# Antibody replacements against a bacterial UPF0033 domain-containing protein

The surface this antibody covers is a strand, a neighboring helix and several loops of a bacterial UPF0033 domain-containing protein. The binder is an Fv, made of paired heavy-chain and light-chain variable domains. All structures and binding effects here are computed rather than measured, so read them as predictions.

Target: MSHGNTRATPSNQSDQVDVATTPAKTLDLRGTPCPINFVRTKLTLDQMPTGTVLEVWLDPGEPIEQVPDSLSMEGYLLQSLEECAGYFVLRVSHPTSMPA

Starting Fv: VH: QVQLVQSGAEVKKPGASVKVSCKASGYTFTDYYIHWVRQAPGQGLEWMGYIYPKDGMTKYNEKFKGKATMTSDTSASTAYMELSSLRSDDTAVYYCARPGDISLALAYWGQGTTVTVSS VL: DIVMTQSPSTLSASVGDRVTITCKASQSVFKRLAWYQQKPGKAPKLLISDASTLQSGVPSRFSGSGSGTEFTLTISSLQPDDFATYFCQQTYLLPFTFGQGTKLEIK

Modelled complex:
Amino acid sequence: MSHGNTRATPSNQSDQVDVATTPAKTLDLRGTPCPINFVRTKLTLDQMPTGTVLEVWLDPGEPIEQVPDSLSMEGYLLQSLEECAGYFVLRVSHPTSMPA
Amino acid sequence: QVQLVQSGAEVKKPGASVKVSCKASGYTFTDYYIHWVRQAPGQGLEWMGYIYPKDGMTKYNEKFKGKATMTSDTSASTAYMELSSLRSDDTAVYYCARPGDISLALAYWGQGTTVTVSS
Amino acid sequence: DIVMTQSPSTLSASVGDRVTITCKASQSVFKRLAWYQQKPGKAPKLLISDASTLQSGVPSRFSGSGSGTEFTLTISSLQPDDFATYFCQQTYLLPFTFGQGTKLEIK
Repeated sequence: MSHGNTRATPSNQSDQVDVATTPAKTLDLRGTPCPINFVRTKLTLDQMPTGTVLEVWLDPGEPIEQVPDSLSMEGYLLQSLEECAGYFVLRVSHPTSMPA
Repeated sequence: QVQLVQSGAEVKKPGASVKVSCKASGYTFTDYYIHWVRQAPGQGLEWMGYIYPKDGMTKYNEKFKGKATMTSDTSASTAYMELSSLRSDDTAVYYCARPGDISLALAYWGQGTTVTVSS
Repeated sequence: DIVMTQSPSTLSASVGDRVTITCKASQSVFKRLAWYQQKPGKAPKLLISDASTLQSGVPSRFSGSGSGTEFTLTISSLQPDDFATYFCQQTYLLPFTFGQGTKLEIK
């Protein structure tokens, strides 16, 4: 379990927080159709601290053809995309903020 | 206006280390990733990784893991990249860059820092 | 890693010419592709994001198109200021990767 705490040292932030390699949350969206899978991914990311990583499990076919593309279009960082037996594991982090 | 200003050119011997700075202004430093990009003389561009200043999280291109260390100082609005165990093939211009507001493309670039490693 | 391959490596052209530069990805990057211009001694300048979105302040003679694995940058009427090196970059999946560059030279 990632510790979910986003506080970093205030100066010379030289540490590599292990949470960057371990997702803060996992969302299993196998069996969930588009666009519901994308909406759930986005809503989950919007509730997470910026800079943290969400792991998402997606079915082949339409989910893997559309969810990563839609996320990257909205500015989310696709950390990795790996094929497992019969599904895909996408790791994605929160988008950059835009000033008003 | 967004501005990224990098530290000056460095000349180093093999085995030394160097720390390049990238001072940001004109926006909220903690709201955006800072990416680092390398360009060897006469060569193309290579993405090295990023830091997210809000929490210090980093992602490195595997090619540069163990070579580069990215940090930031939020009180100084400054990102840093340290290169260790320098070799002659580390000679390059190193850029910091920030994404635009609506895409991951790198809309704002520092002027570059030339690091020369010579024996 | 997604390999980005540009063609041609060098292109000679005259002022007023229409110029096309091609970028090919080793796998689909959808429309997550950027184009940069770089002049000697200067940092790259973003021209186009997401295959076809022209950045603010970039002249309208620049345009981009394509999706999936094949993309083009077009300069409709080449100006003296356009002689530079051009790079594509995929922004779909980390690590982000650049094409090897296309040097556009004055004939």

Numbering runs sequentially along each chain and follows no antibody convention.

At the start, heavy-chain Y33, Y50 and L104 and light-chain F96 surround L77 on the target strand. Light-chain Y92, L93 and L94 follow that strand from L78 to L81, while light-chain F30 and R32 face the helix around target D69. Each round tests a variant against the reference, meaning the best design so far.

## Round 1: heavy-chain P53->A and light-chain R32->N

Q: Suppose these replacements enter the starting binder. What happens to its binding?

A: It is predicted to weaken greatly. Heavy-chain P53 has no lasting contact with the target, but light-chain R32 forms a salt bridge with target D69, hydrogen-bonds to its backbone and rests against S72 and M73. The variant cannot be placed reliably on the target. Short, neutral asparagine cannot keep a salt bridge, though losing proline could also loosen CDR-H2. The start remains the reference.

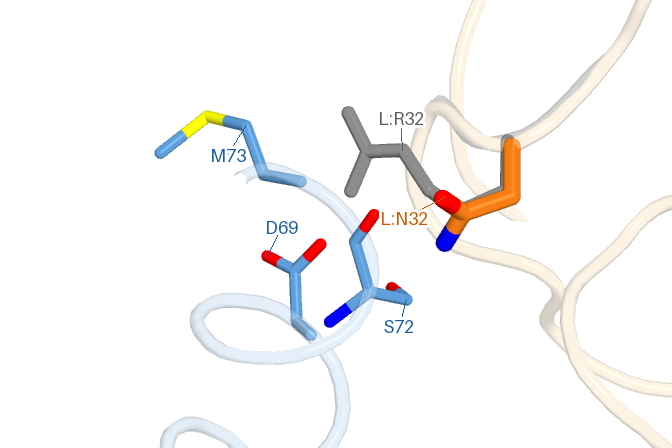
Light-chain R32->N is overlaid on the earlier pose, with the old side chain gray, the new one orange, and target D69, S72 and M73 blue. In every panel, a dashed line is a polar contact in that particular model; the text follows the consensus of the predictions, so the two can differ.

## Round 2: heavy-chain K54->N and light-chain F96->R

Q: How does this pair look for binding?

A: Very poor; predicted binding deteriorates sharply. Heavy-chain K54 only grazes target T50, whereas light-chain F96 lies against target L77. No dependable pose emerges, and the pair is dropped. Burying a charge beside a leucine is a plausible cause, although neither replacement is tested alone.

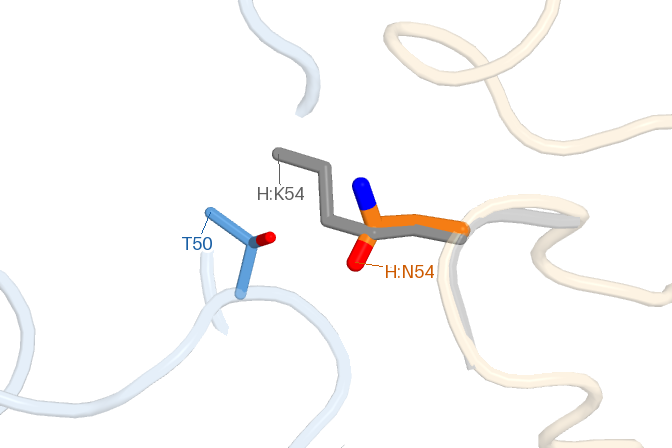
Heavy-chain K54->N is overlaid on the earlier pose beside target T50.

## Round 3: heavy-chain Y50->N and light-chain Y92->M

Q: Gain, loss or no change from replacing these tyrosines?

A: A large predicted loss, so the reference stands. Heavy-chain Y50 touches target L77 and hydrogen-bonds to Q79, while light-chain Y92 covers target P68 and L78. The variant's placement is uncertain. Neither new residue offers a broad ring, which may leave the strand poorly covered.

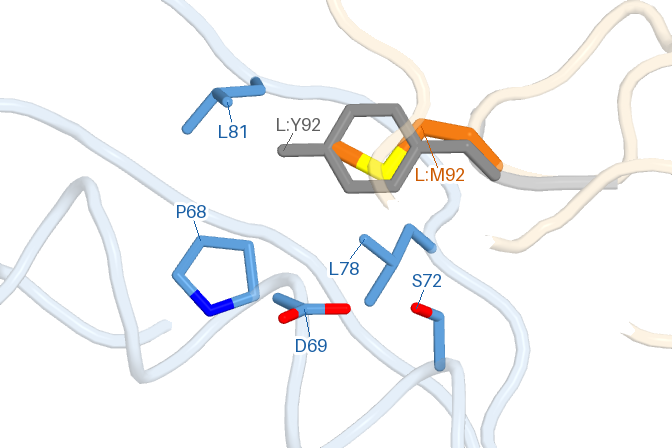
Light-chain Y92->M is overlaid on the earlier pose among target P68, D69, S72, L78 and L81.

## Round 4: heavy-chain D55->I and L104->W

Q: Is this variant a stronger binder?

A: Yes, it is predicted to be stronger. In CDR-H3, L104 contacts target G75 and L77. In a shifted pose, W104 keeps L77, reaches target P95 and M98, and hydrogen-bonds to the G75 backbone. Tryptophan's large ring system and NH donor seem suited to a nonpolar patch edged by backbone.

Heavy-chain position 55 goes from brushing target T50 and G51 to brushing only T50. Its share of the gain cannot be separated, and both replacements enter the reference.

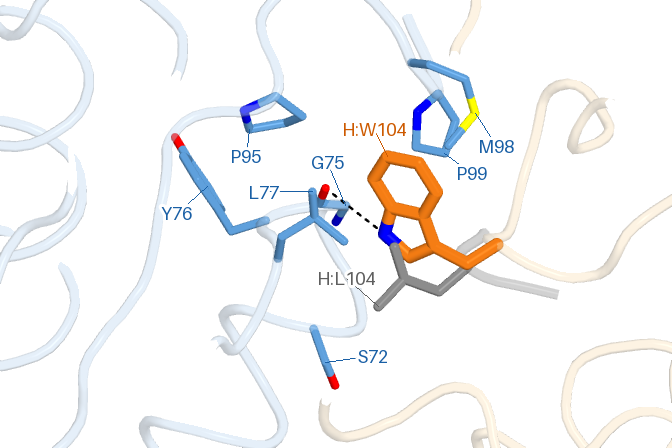
Heavy-chain L104->W appears with target residues including G75, Y76, L77, P95 and M98.

## Round 5: heavy-chain M57->S

Q: Does this variant retain less affinity than the reference?

A: No, it is predicted to hold more. In CDR-H2, M57 leans on target V19 and G51, while serine just skims G51. Reduced contact does not itself explain a gain, but a small polar residue may let the loop settle more comfortably. S57 is carried forward.

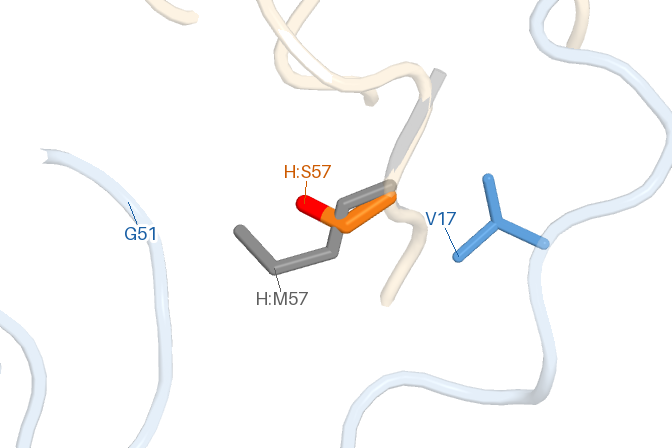
Heavy-chain M57->S is shown near target V17 and G51, with the old binder overlaid on the new pose.

## Round 6: light-chain F30->S and L94->A

Q: Suppose both replacements are introduced. What happens to binding?

A: It is expected to weaken greatly. Light-chain F30 lies against target D69 and M73, whereas serine hardly reaches D69. Light-chain A94 keeps leucine's backbone hydrogen bond with target L78 and its contact with Q79, but loses L77.

Elsewhere, heavy-chain Y52 gains a hydrogen bond to target T50, and light-chain Y92 settles against target D69. Lost nonpolar contact may outweigh these additions. The reference is unchanged.

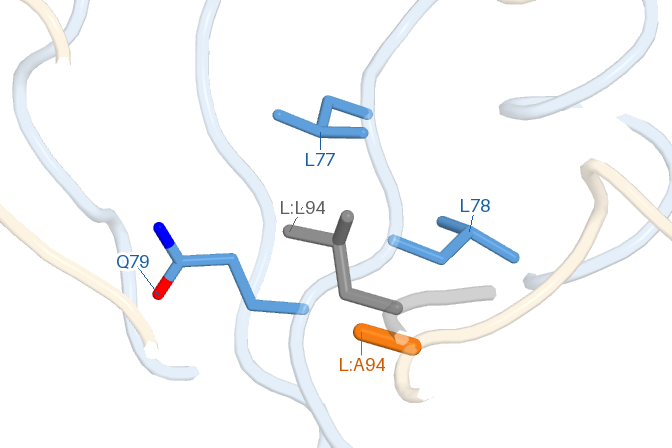
Light-chain L94->A appears beside target L77, L78 and Q79.

## Round 7: heavy-chain D101->E and S103->E

Q: How do these glutamates look for binding?

A: Unremarkable, with predicted binding about the same. Heavy-chain D101 grazes target S97, M98 and P99, and heavy-chain S103 has no persistent partner. The pose shifts, but neither glutamate engages the target steadily, which may be why the added charge is tolerated. Neither is kept.

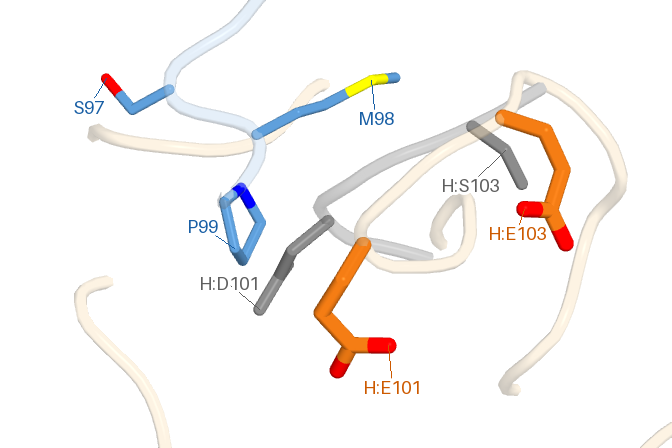
Heavy-chain D101->E and S103->E appear with target S97, M98 and P99.

## Round 8: heavy-chain D31->G and light-chain L94->H

Q: Gain, loss or no change from this pair?

A: A large computed loss. Heavy-chain D31 hydrogen-bonds through its backbone to target T96, and light-chain L94 lies along target L77 to Q79. The variant finds no convincing pose and is set aside. Glycine may make CDR-H1 too flexible, polar histidine may suit target L77 badly, or both.

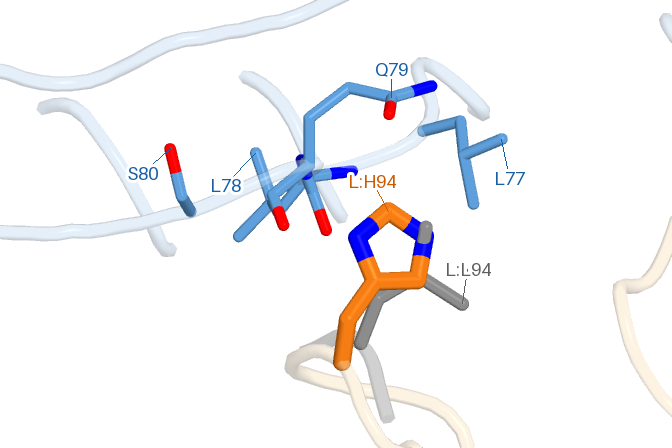
Light-chain L94->H is overlaid on the earlier pose along target L77, L78, Q79 and S80.

## Round 9: heavy-chain K54->Y and light-chain F30->R

Q: Is this variant a stronger binder?

A: No, it is modeled as far weaker. Heavy-chain Y54 meets target T50, where lysine has no steady hold. Light-chain R30 gives up phenylalanine's contact with target M73, but adds a salt bridge to D69 and a hydrogen bond to the E65 backbone. The pose also shifts. These attractive-looking contacts do not explain the loss, and the reference stays.

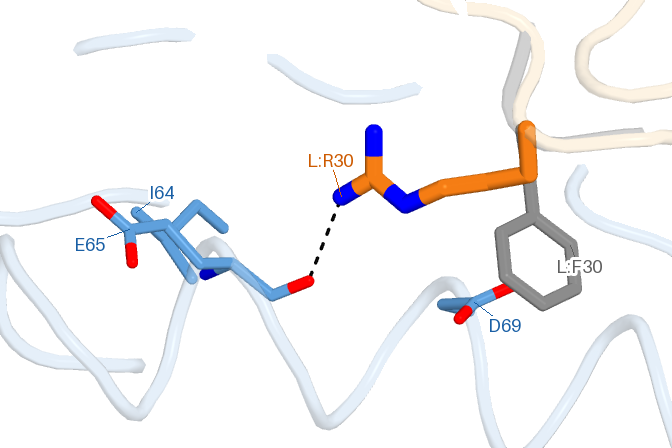
Light-chain F30->R is shown with target I64, E65 and D69, with the old binder overlaid on the new pose.

## Round 10: heavy-chain D101->P and light-chain R32->Y

Q: Does this variant retain less affinity than the reference?

A: Yes, it is predicted to retain far less. Light-chain R32 now hydrogen-bonds to target S72 and its backbone, while heavy-chain D101 skims the target loop from S97 to P99. The variant has no trustworthy placement and is dropped. Rigid tyrosine may fail to reproduce arginine's bonds, or proline may distort CDR-H3.

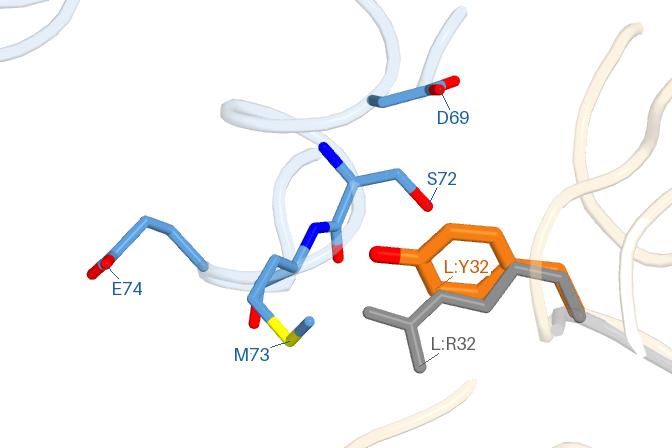
Light-chain R32->Y is overlaid on the earlier pose near target D69, S72, M73 and E74.

## Round 11: light-chain Y92->D

Q: Suppose aspartate replaces this tyrosine. What happens to binding?

A: It is predicted to fall steeply. Light-chain Y92 hydrogen-bonds to target D69 and rests on S72 and L78, spanning helix and strand. With aspartate, no reliable complex emerges. This lone replacement accounts for the loss, probably because it removes the ring and brings a negative charge near target D69. Tyrosine stays.

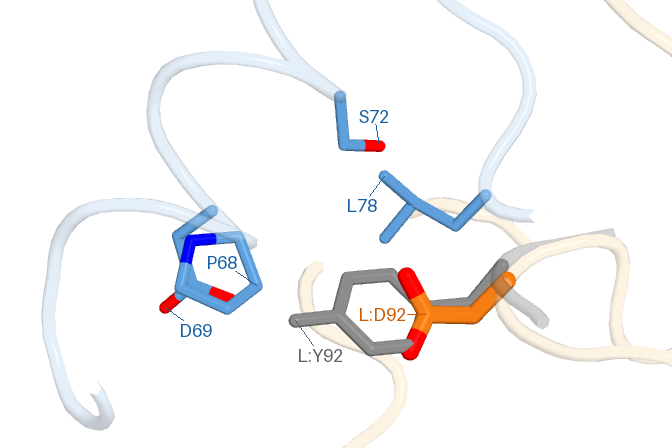
Light-chain Y92->D is overlaid on the earlier pose among target P68, D69, S72 and L78.

## Round 12: light-chain L94->F

Q: How does phenylalanine here look for binding?

A: Very poor; modeled binding deteriorates greatly. Like leucine, it contacts target L77 and Q79 and keeps the backbone hydrogen bond with L78. However, the pose shifts, and heavy-chain Y50 and light-chain F96 both lose target L77. The larger ring seems to keep its own contacts at its neighbors' expense, so leucine remains.

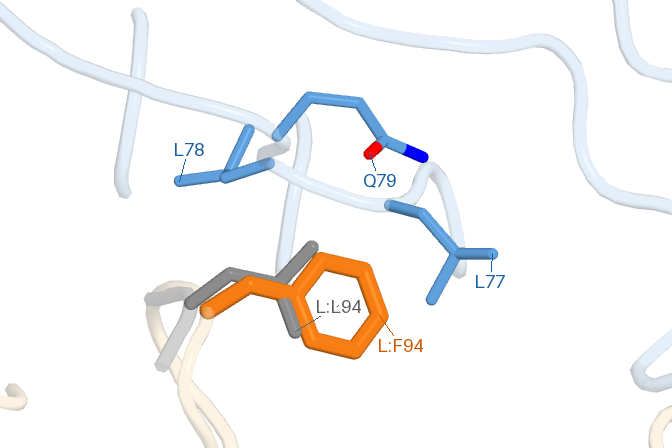
Light-chain L94->F appears beside target L77, L78 and Q79.

## Round 13: heavy-chain L106->F and light-chain F30->S

Q: Gain, loss or no change from these replacements?

A: A predicted gain, and both join the reference. Neither residue at heavy-chain position 106 touches the target steadily. Light-chain S30 only brushes target D69, where phenylalanine covers D69 and M73. Meanwhile, heavy-chain W104 gains contact with target Y76, and light-chain Y92 nestles against target D69.

The benefit may be indirect, perhaps through reshaping CDR-H3, but neither replacement can take sole credit. Since F30->S also appears in round 6, suspicion for that loss turns toward light-chain L94->A.

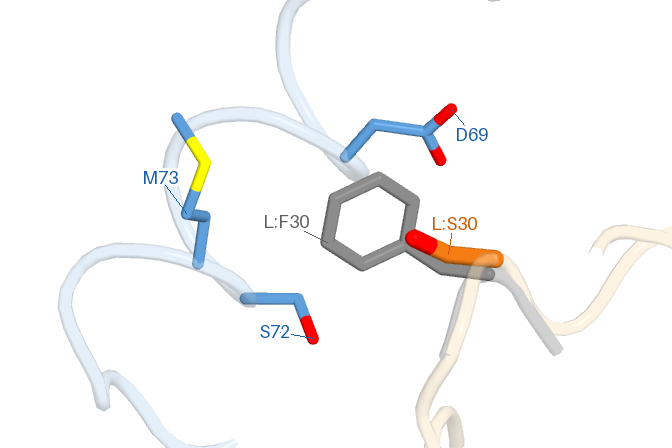
Light-chain F30->S appears with target D69, S72 and M73.

## Round 14: heavy-chain S103->F

Q: Is this variant a stronger binder?

A: No, it is expected to bind about as well. Serine lightly touches target M98, phenylalanine finds no lasting partner, and heavy-chain W104 loses target Y76. Together with round 7, this suggests a tolerant position at the edge of the interface. The reference keeps serine.

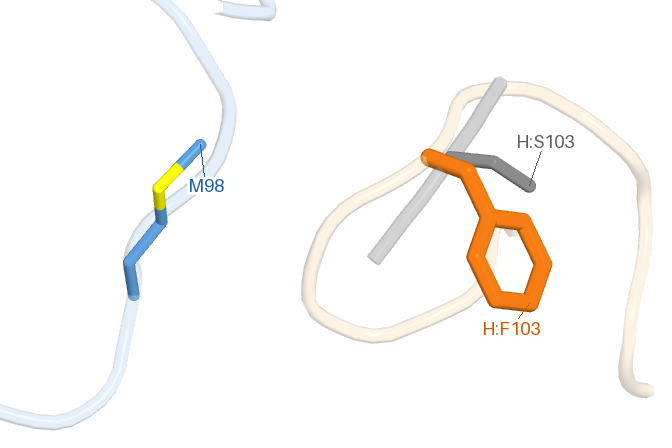
Heavy-chain S103->F appears with target M98.

## Round 15: heavy-chain Y52->V and light-chain L93->I

Q: Does this variant retain less affinity than the reference?

A: Yes, its predicted affinity is far lower. Heavy-chain V52 keeps contact with target G51 but cannot make tyrosine's hydrogen bonds to T50 and T96. Light-chain I93, branching closer to the backbone than leucine, keeps target L78 and S80 but misses L81.

Heavy-chain K59 also picks up target T21, while heavy-chain W104 loses target Y76. Either replacement could be responsible, and both are dropped.

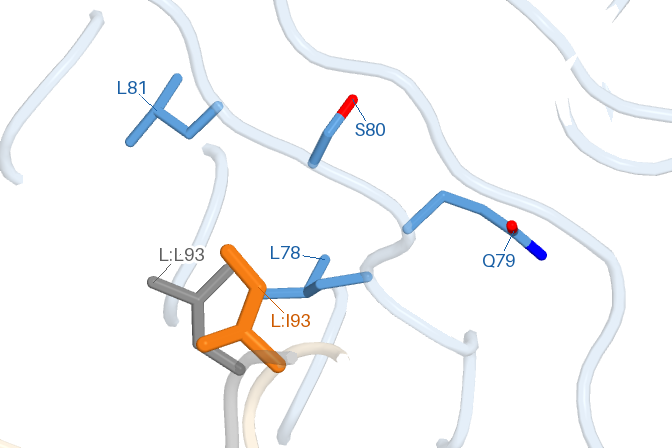
Light-chain L93->I appears along target L78, Q79, S80 and L81.

## Round 16: heavy-chain T58->S and light-chain R32->N

Q: Suppose the binder takes this pair. What happens to binding?

A: It is predicted to weaken. Heavy-chain T58 shares a backbone hydrogen bond with target A20, whereas serine merely grazes D18 and A20. Light-chain N32 still hydrogen-bonds to target S72 but lacks arginine's close fit against it. Again, heavy-chain K59 gains target T21 and heavy-chain W104 loses target Y76. A looser hold at either replaced position could explain the decline, and the reference stands.

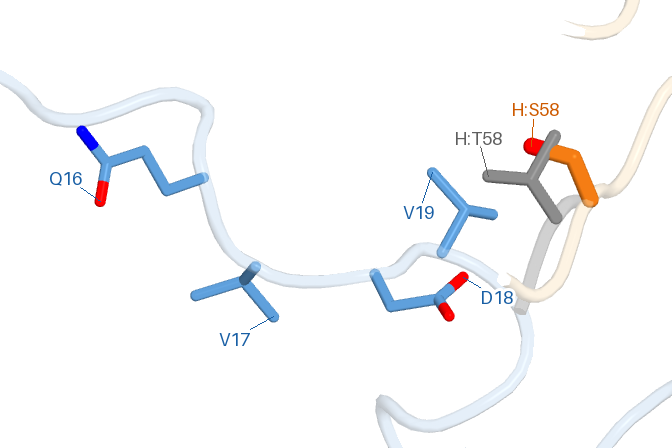
Heavy-chain T58->S appears near target Q16, V17, D18 and V19.

## Round 17: light-chain L94->A

Q: How does this replacement look for binding on its own?

A: Very poor; predicted binding drops sharply. Alanine preserves the backbone hydrogen bond with target L78 and the contact with Q79, but no longer reaches L77. A new contact between heavy-chain I55 and target T52 does not compensate. With alanine apparently too small and phenylalanine too bulky, the site seems to select for fit. Leucine stays.

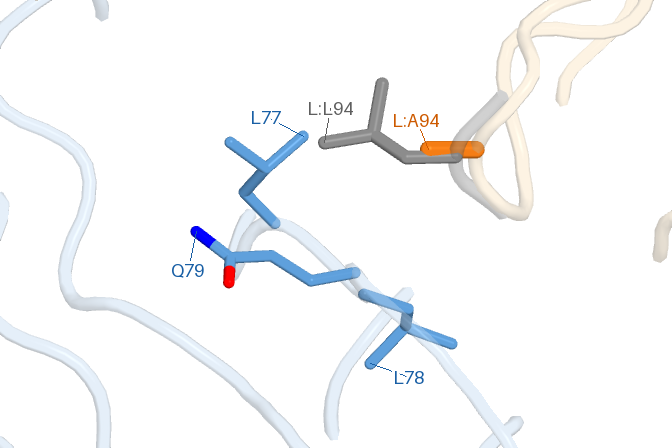
Light-chain L94->A is shown with target L77, L78 and Q79.

## The resulting design and what the target wants

The best design is the round 13 variant, predicted to bind far better than the start. It carries heavy-chain D55->I, M57->S, L104->W and L106->F, plus light-chain F30->S.

Final Fv: VH: QVQLVQSGAEVKKPGASVKVSCKASGYTFTDYYIHWVRQAPGQGLEWMGYIYPKIGSTKYNEKFKGKATMTSDTSASTAYMELSSLRSDDTAVYYCARPGDISWAFAYWGQGTTVTVSS VL: DIVMTQSPSTLSASVGDRVTITCKASQSVSKRLAWYQQKPGKAPKLLISDASTLQSGVPSRFSGSGSGTEFTLTISSLQPDDFATYFCQQTYLLPFTFGQGTKLEIK

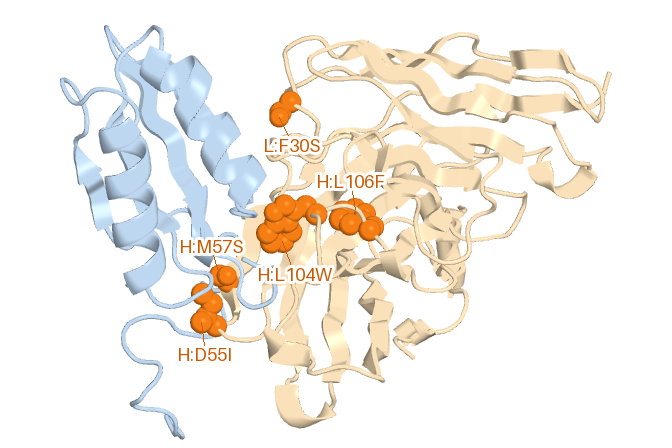
The final complex shows the target in pale blue and the binder in pale orange, with side chains that differ from the start as orange spheres.

The predictions favor a fitted nonpolar enclosure for target L77, built from heavy-chain Y33 and W104 and light-chain L94 and F96. Along the same strand, light-chain L93 reaches target L81 and heavy-chain Y50 hydrogen-bonds to target Q79.

Around this core, they favor side chains that combine close contact with hydrogen bonding: light-chain Y92 and R32 at the target helix, and heavy-chain Y52 at the target loops. Small serine is preferred to methionine at heavy-chain position 57, while heavy-chain position 103 tolerates varied chemistry. The evidence is most direct at these last positions and at light-chain 92 and 94, since the others change only in pairs or not at all.

The predictions argue against shrinking or enlarging light-chain L94, against aspartate at light-chain position 92 and, less certainly, against charge beside target L77. They favor preserving the fit of the whole cluster around the strand over simply adding contacts at its rim.